# Shaping a nanobody against Ac120

Ac120 is a protein from an unclassified Alphabaculovirus, and the sequence used here may be just one domain of it. The binding site lies mostly on helices near its N-terminus.

Target sequence: MNRSVERKEAVYLAQTFEAIGYISRAIECYTMAINFSSDANHNDIEMYKQKILDLRAKKMGESKKQQRNLNSFVLIR

Starting nanobody: QVQLVESGGALVQPGGSLRLSCAASGFTFGPAVFRWYRQAPGKEREWVAGMRVLDGDTSYEDSVKGRFTISRDDARNTVYLQMNSLKPEDTAVYYCNVLTAGQYWGQGTQVTVSS

Structure prediction before any mutation:
């Protein structure tokens, strides 16, 4: 299976969820990006881990305000 | 719960065309990538094509580029794979897949390209 395509797709999704404020989903997508990575991608893996740590810190700050807003589904219908 | 149902698989002659459909339910549009995979007997499942939901950006595996087209109908929540100039090597079970903050698979539809 082509893991490079899957890794890049997961990163795209992570960045997109982060940009629209869906912090929990962004974390899940960076986690998928790590899972699609190999030892040859170790610099990328460390970057994904750092992104996850940063996002978790942001989520903890927001959980004291309104956690529900971050769990909304994308669905409108 | 996300459900994906493929249809349109058939027996077709070399050089023929076929359109596969993937109806999605329990899922609404947002950040996601729709993908088609295929698996020939005795081989590993392989990525064939993908489409980013939000901007419509598409990508294709080299052996199908120029012959296959992924598209969608947002109103019907359905993704298509138009397959032209079919070859015997395209014979496989074709799977629809969506990647979002999770990954979901359909049950597959059989495409057979044979005289």
């Amino acid at each position: 299976m082509n893991r490079s395509v899957e890794r890049k797709e997961a990163v795209y999704l992570a960045q997109t969820f982060e940009a629209i404020g869906y912090i929990s989903r962004a974390i899940e997508c960076y986690t998928m990006a790590i899972n699609f990575s190999s030892d040859a991608n170790h610099n990328d893996i460390e970057m994904y881990k750092q992104k996850i740590l940063d996002l978790r810190a942001k989520k903890m700050g927001e959980s004291k305000k309104q956690q529900r807003n971050l769990n909304s589904f994308v669905l409108i219908r | 719960q996300v459900q994906l149902v493929e249809s349109g698989g058939a027996l077709v002659q070399p050089g023929g065309s076929l359109r596969l459909s993937c109806a999605a339910s329990g899922f609404t549009f947002g950040p996601a990538v729709f993908r088609w995979y295929r698996q020939a007997p005795g081989k590993e499942r392989e990525w064939v094509a993908g489409m980013r939901v939000l901007d419509g950006d598409t990508s294709y595996e080299d052996s199908v580029k120029g012959r296959f087209t992924i598209s969608r109908d947002d109103a019907r929540n359905t993704v298509y794979l138009q397959m032209n100039s079919l070859k015997p090597e395209d014979t496989a079970v074709y799977y629809c897949n969506v990647l979002t903050a999770g990954q979901y698979w359909g049950q597959g539809t059989q495409v057979t390209v044979s005289s």

Numbering runs sequentially along each chain, without an antibody numbering scheme. Target residues are always labelled as such; the others belong to the nanobody. Every structure and binding effect here is computed, and none is measured. Each design is made from, and compared with, the best one so far, called the template.

## CDR1, CDR2 and their neighbours

The first design is Arg52→Leu + Asp55→Pro, both in CDR2. Arg52 packs on target Tyr12, which Asp55 only grazes. The predicted call: far worse. No reliable pose emerges. Losing arginine's long side chain may matter, or proline may distort the loop.

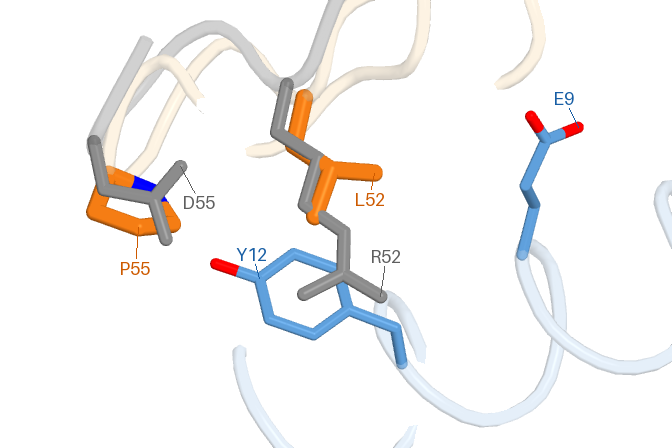
Arg52→Leu + Asp55→Pro near target Glu9 and Tyr12, with old side chains gray, new ones orange and target residues blue. These views use one predicted model apiece and draw its polar contacts as dashes; the text counts only contacts that most of the models share.

Val33→Ile + Arg35→Tyr changes CDR1. Val33 lies against target Glu9, Tyr12 and Leu13, and Arg35 forms a salt bridge with target Glu9. One would expect this variant to bind more weakly than the template. Its placement is uncertain; a branched chain and a rigid ring may together crowd the helix.

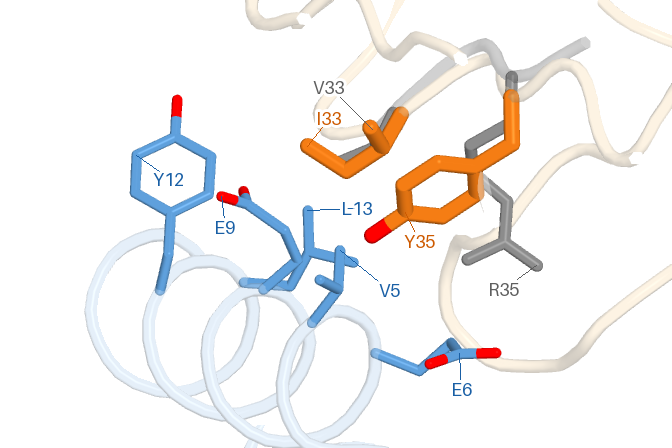
Val33→Ile + Arg35→Tyr beside target Glu6, Glu9, Tyr12 and Leu13.

In Thr28→Met + Pro31→Gln + Thr100→Tyr, Thr28 has no steady contact, Pro31 rests on target Thr16, Phe17 and Ile20, and Thr100 of CDR3 skims target Leu13, Phe17, Cys29 and Met32. The predicted effect on affinity is strongly detrimental, with no dependable pose. Polar glutamine plausibly suits that greasy patch poorly, though tyrosine's bulk could also contribute.

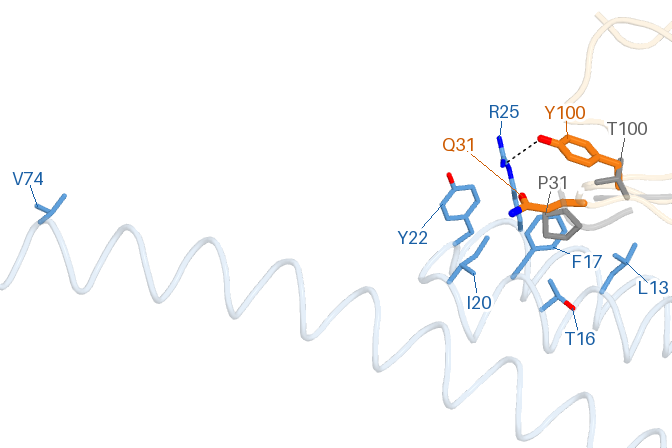
Pro31→Gln + Thr100→Tyr with target Leu13, Thr16, Phe17 and Ile20.

Gly30→His + Arg52→Ala + Asp55→Leu alters a glycine with no steady contact and the same CDR2 pair beside target Tyr12. Modelled engagement is greatly reduced, and the binder finds no settled position. Alanine is probably too short to cover the tyrosine ring, but its effect is not isolated.

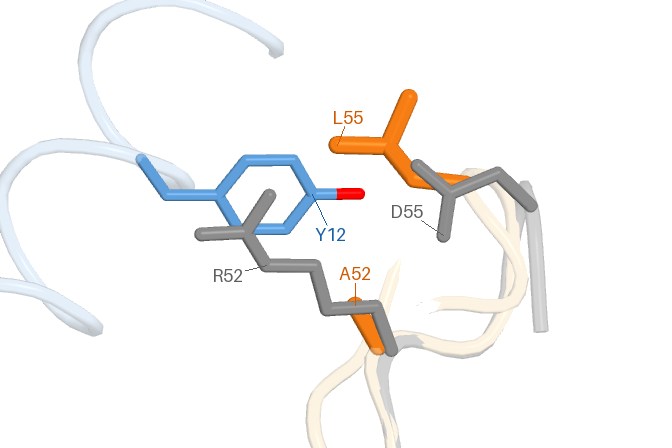
Arg52→Ala + Asp55→Leu, overlaid on the template's pose, by target Tyr12.

Next comes Phe29→Trp + Val33→Leu + Ala101→Pro. Phe29 has no steady contact, Val33 meets target Glu9, Tyr12 and Leu13, and Ala101 in CDR3 meets target Phe17, Arg25 and Glu28. It would seem from the model that affinity stays about where it was.

Trp29 remains uninvolved, Leu33 loses target Tyr12, and Pro101 adds target Cys29. Framework Trp47 gains a hydrogen bond to target Glu9, while Leu99 stops packing on it. Gains and losses may cancel, and the template is unchanged.

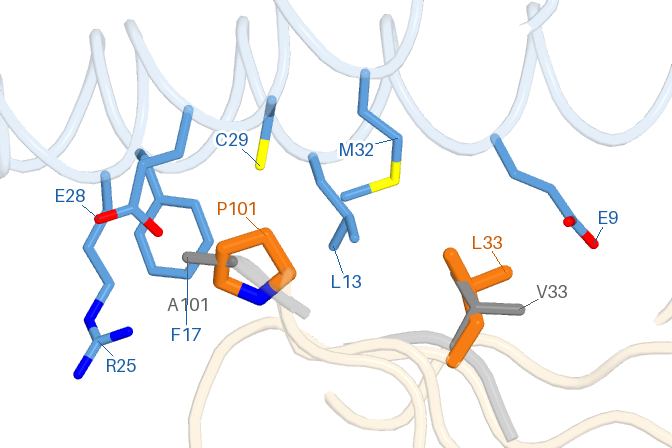
Val33→Leu + Ala101→Pro among target Glu9, Leu13, Phe17, Arg25, Glu28 and Cys29.

Leu54→Phe enlarges a CDR2 residue that brushes target Tyr12 and Thr16. The computed call: worse. Phe54 packs on target Thr16 and makes a backbone hydrogen bond to target Tyr12, but Ala101 loses target Glu28. The ring may shift the binder at CDR3's expense; new local contacts need not improve the whole interface.

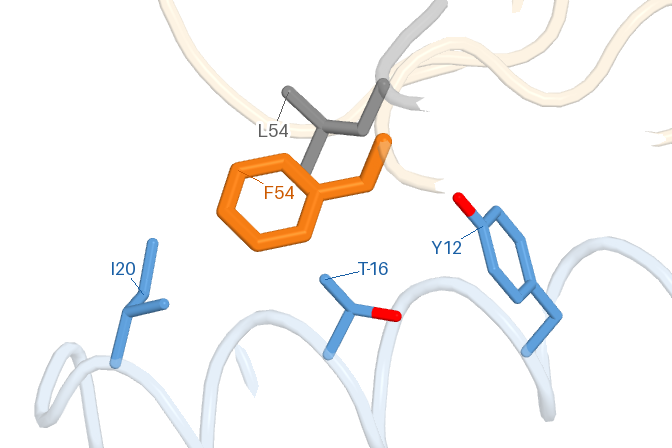
Leu54→Phe next to target Tyr12, Thr16 and Ile20.

Arg35→Val replaces the residue that packs and pairs with target Glu9. One would expect this variant to bind much more tightly, and it becomes the template.

Val35 itself makes no steady contact. Instead, Arg52 takes over the salt bridge to target Glu9, and framework Glu44 packs on target Met1. Val33 loses its packing on target Tyr12, and Leu99 its packing on target Glu9. A small side chain at 35 probably lets the surfaces settle together while another arginine satisfies the charge. That would also fit the earlier result with bulky tyrosine.

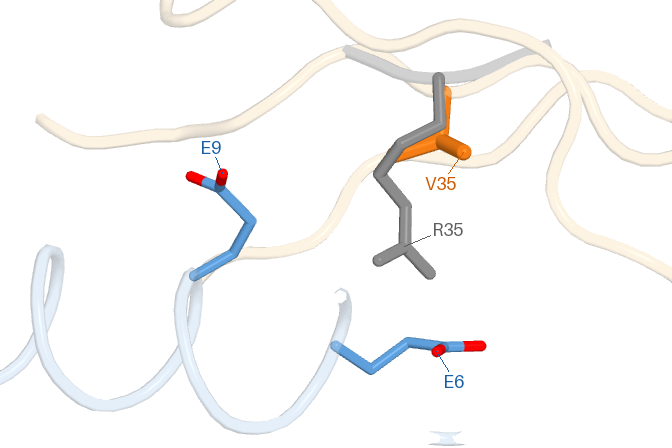
Arg35→Val opposite target Glu6 and Glu9.

## CDR3 and the surrounding loops

Gly102→Arg adds a side chain where CDR3 just reaches target Met32. The predicted effect on affinity is severely detrimental. No trustworthy pose results, perhaps because a long, charged group is hard to accommodate beside methionine.

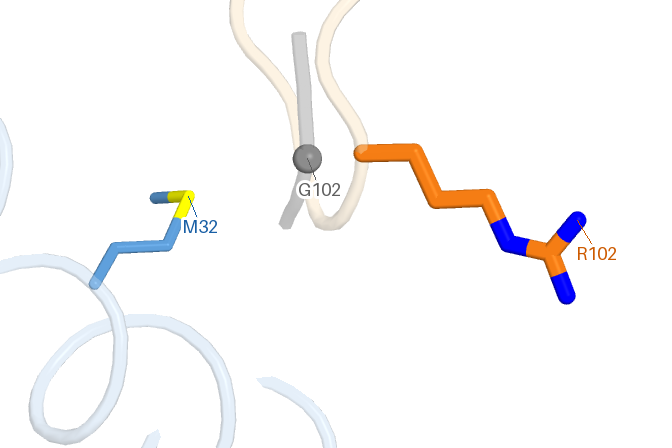
Gly102→Arg, overlaid on the template's pose, near target Met32.

In Asp55→Glu + Leu99→Asp + Thr100→Ser, Asp55 now has no steady contact, Leu99 packs on target Leu13, Met32 and Phe36, and Thr100 lightly touches the adjoining surface. Computed engagement falls far below the template's, with no clear pose. Burying aspartate among hydrophobic residues is the likeliest cost, since a carboxylate gives up water reluctantly.

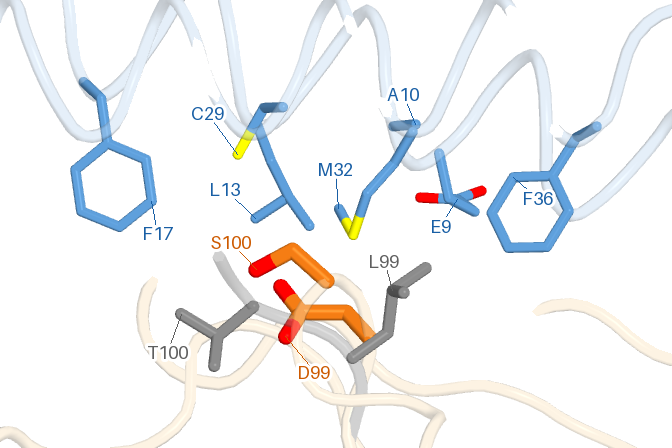
Leu99→Asp + Thr100→Ser, overlaid on the template's pose, with target Leu13, Phe17, Met32 and Phe36.

Gly102→Trp returns to the glancing contact with target Met32. It would seem that predicted affinity ends up far lower. The complex cannot be placed with confidence. Tryptophan is uncharged, so size or shape may be the difficulty it shares with arginine.

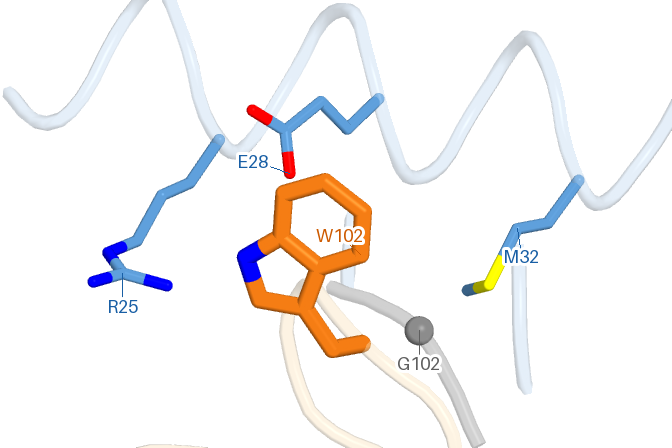
Gly102→Trp, overlaid on the template's pose, by target Arg25, Glu28 and Met32.

Ala32→Val + Arg52→Tyr + Ala101→Ser touches all three loops. Ala32 grazes target Leu13, Arg52 pairs with target Glu9 and packs on target Tyr12, and Ala101 now meets target Arg25 and Glu28. The predicted call: far worse, without a convincing pose. Tyrosine cannot form the salt bridge, which may explain part of the loss.

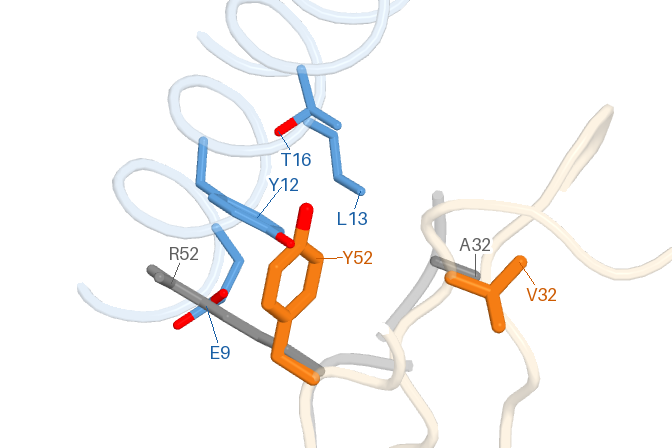
Ala32→Val + Arg52→Tyr, overlaid on the template's pose, with target Glu9, Tyr12 and Leu13.

## Along the helix from target Glu9 to Ile20

Pro31→Trp + Gly102→Trp changes the proline on target Thr16, Phe17 and Ile20 and the glycine near target Met32. One would expect far weaker binding. The pose is unresolved, and since Trp102 alone has a similar effect, this says little about position 31.

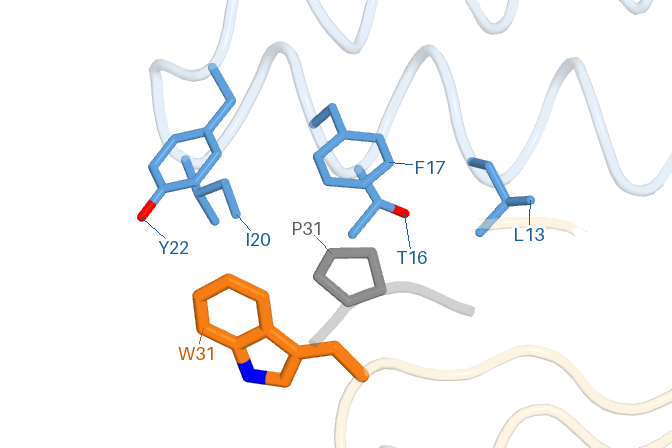
Pro31→Trp, overlaid on the template's pose, against target Thr16, Phe17 and Ile20.

Pro31→Ile + Gly102→Leu puts aliphatic side chains at those same two contacts. The modelled effect on affinity is heavily detrimental, again with no firm pose. Isoleucine keeps the hydrophobic character, so proline's compact ring or backbone restraint may be what counts, although Leu102 is not tested separately.

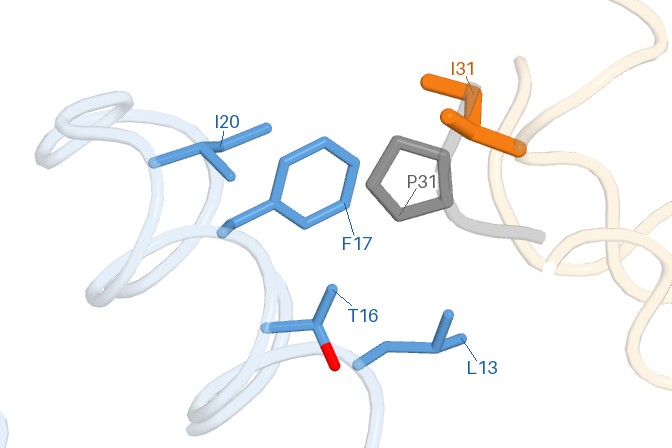
Pro31→Ile, overlaid on the template's pose, facing target Leu13, Thr16, Phe17 and Ile20.

In Val33→Leu + Arg52→Leu, Val33 packs on target Glu9 and Leu13, while Arg52 holds target Glu9 and Tyr12. Predicted engagement is sharply reduced, and no reliable arrangement appears. Leu33 was tolerated on the earlier template, so suspicion falls mainly on losing the arginine.

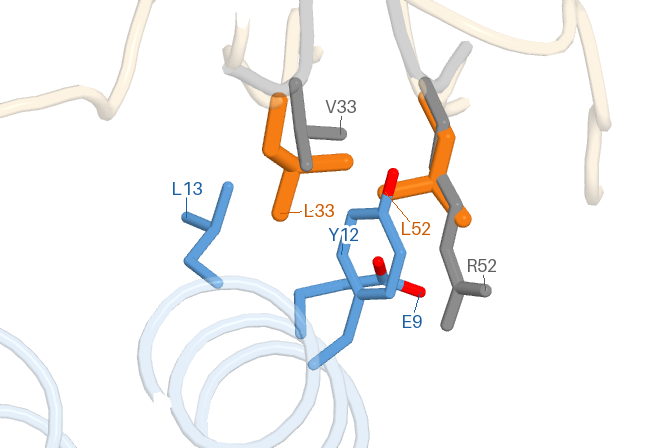
Val33→Leu + Arg52→Leu, overlaid on the template's pose, beside target Glu9, Tyr12 and Leu13.

## CDR3 between the helices

Val33→Thr + Leu99→Glu + Ala101→Met changes the contacts with target Glu9 and Leu13 (Val33), target Leu13, Met32 and Phe36 (Leu99), and target Arg25 and Glu28 (Ala101). It would seem that computed affinity is left far lower. The pose is uncertain. As with aspartate, an acid in the hydrophobic patch is a plausible cause.

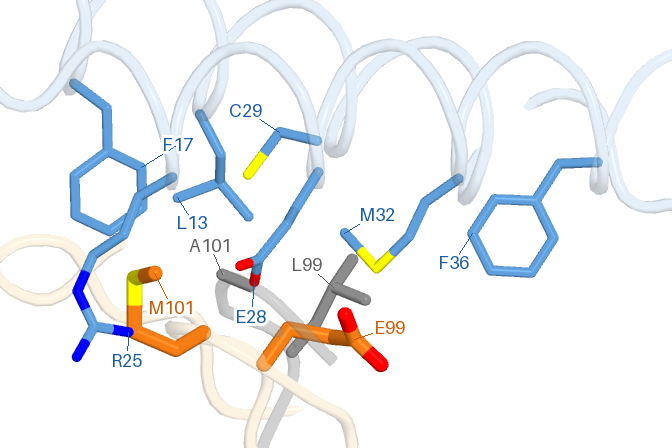
Leu99→Glu + Ala101→Met, overlaid on the template's pose, with target Leu13, Arg25, Glu28, Met32 and Phe36.

Leu99→Met + Ala101→Tyr revisits that hydrophobic patch and the contact with target Arg25 and Glu28. The predicted call: better, and both substitutions join the template.

Met99 packs on target Glu6, Glu9, Leu13 and Phe36, and Tyr101 on target Phe17, Arg25 and Glu28. Flexible methionine may follow the surface while staying nonpolar, and tyrosine's ring and hydroxyl may suit a partly charged rim. Their separate contributions are unknown.

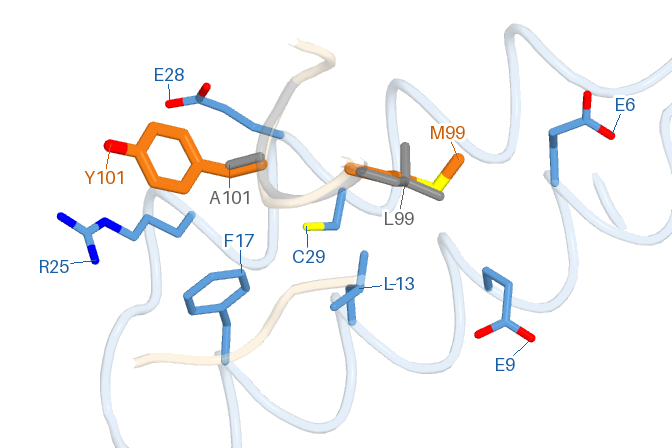
Leu99→Met + Ala101→Tyr among target Glu6, Glu9, Leu13, Phe17, Arg25 and Glu28.

In Phe29→Tyr + Thr100→Ile + Gly102→Leu, Phe29 has no steady contact, Thr100 skims target Leu13, Phe17, Cys29 and Met32, and Gly102 grazes target Met32. One would expect tighter binding than the template's, and all three are kept.

Ile100 packs on target Phe17 as Tyr101 lets go of it. Tyr29 stays uninvolved, and Leu102 still only grazes target Met32. Trading threonine's hydroxyl for hydrocarbon is an attractive but unproven explanation. Leucine's acceptance at 102 also suggests that Pro31→Ile caused the earlier loss, though the template differs.

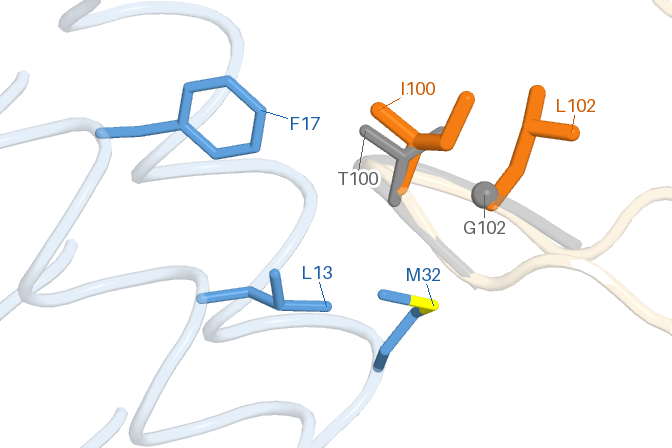
Thr100→Ile + Gly102→Leu near target Leu13, Phe17 and Met32.

## The whole interface

This design is the best overall, with a confidently modelled interface and predicted binding far better than the start. It carries Phe29→Tyr + Arg35→Val + Leu99→Met + Thr100→Ile + Ala101→Tyr + Gly102→Leu.

Final nanobody: QVQLVESGGALVQPGGSLRLSCAASGFTYGPAVFVWYRQAPGKEREWVAGMRVLDGDTSYEDSVKGRFTISRDDARNTVYLQMNSLKPEDTAVYYCNVMIYLQYWGQGTQVTVSS

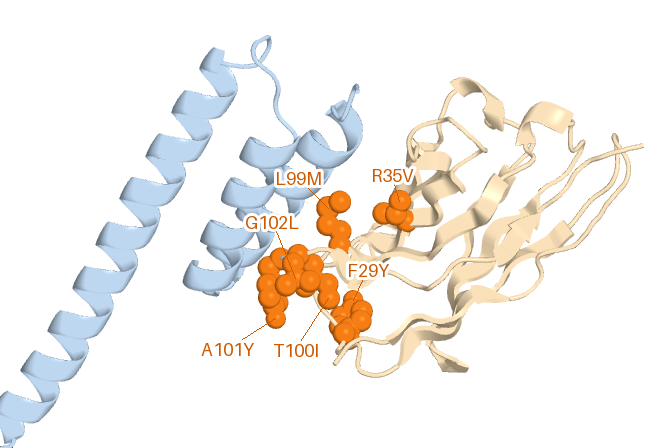
The final complex, target pale blue and binder pale orange, with side chains that differ from the start as orange spheres.

The predictions favor nonpolar cover for the target's hydrophobic surface: Pro31 on target Thr16, Phe17 and Ile20; Val33 on target Glu9, Tyr12 and Leu13; Met99 reaching target Leu13, Met32 and Phe36; and Ile100 on target Phe17. At the rim, Tyr101 rests on target Arg25.

Around target Glu9 they favor arginine at 52, which supplies the salt bridge and covers target Tyr12, with a small side chain such as valine at 35. The framework completes the interface: Tyr37 hydrogen-bonds to target Glu6, Trp47 packs on target Val5, Glu6 and Glu9, and Glu44 meets target Met1.

They disfavor arginine or tryptophan at 102 and phenylalanine at 54, each tested alone. On the weaker evidence of combined substitutions, they also argue against acids at 99 and against replacing Pro31 or Arg52.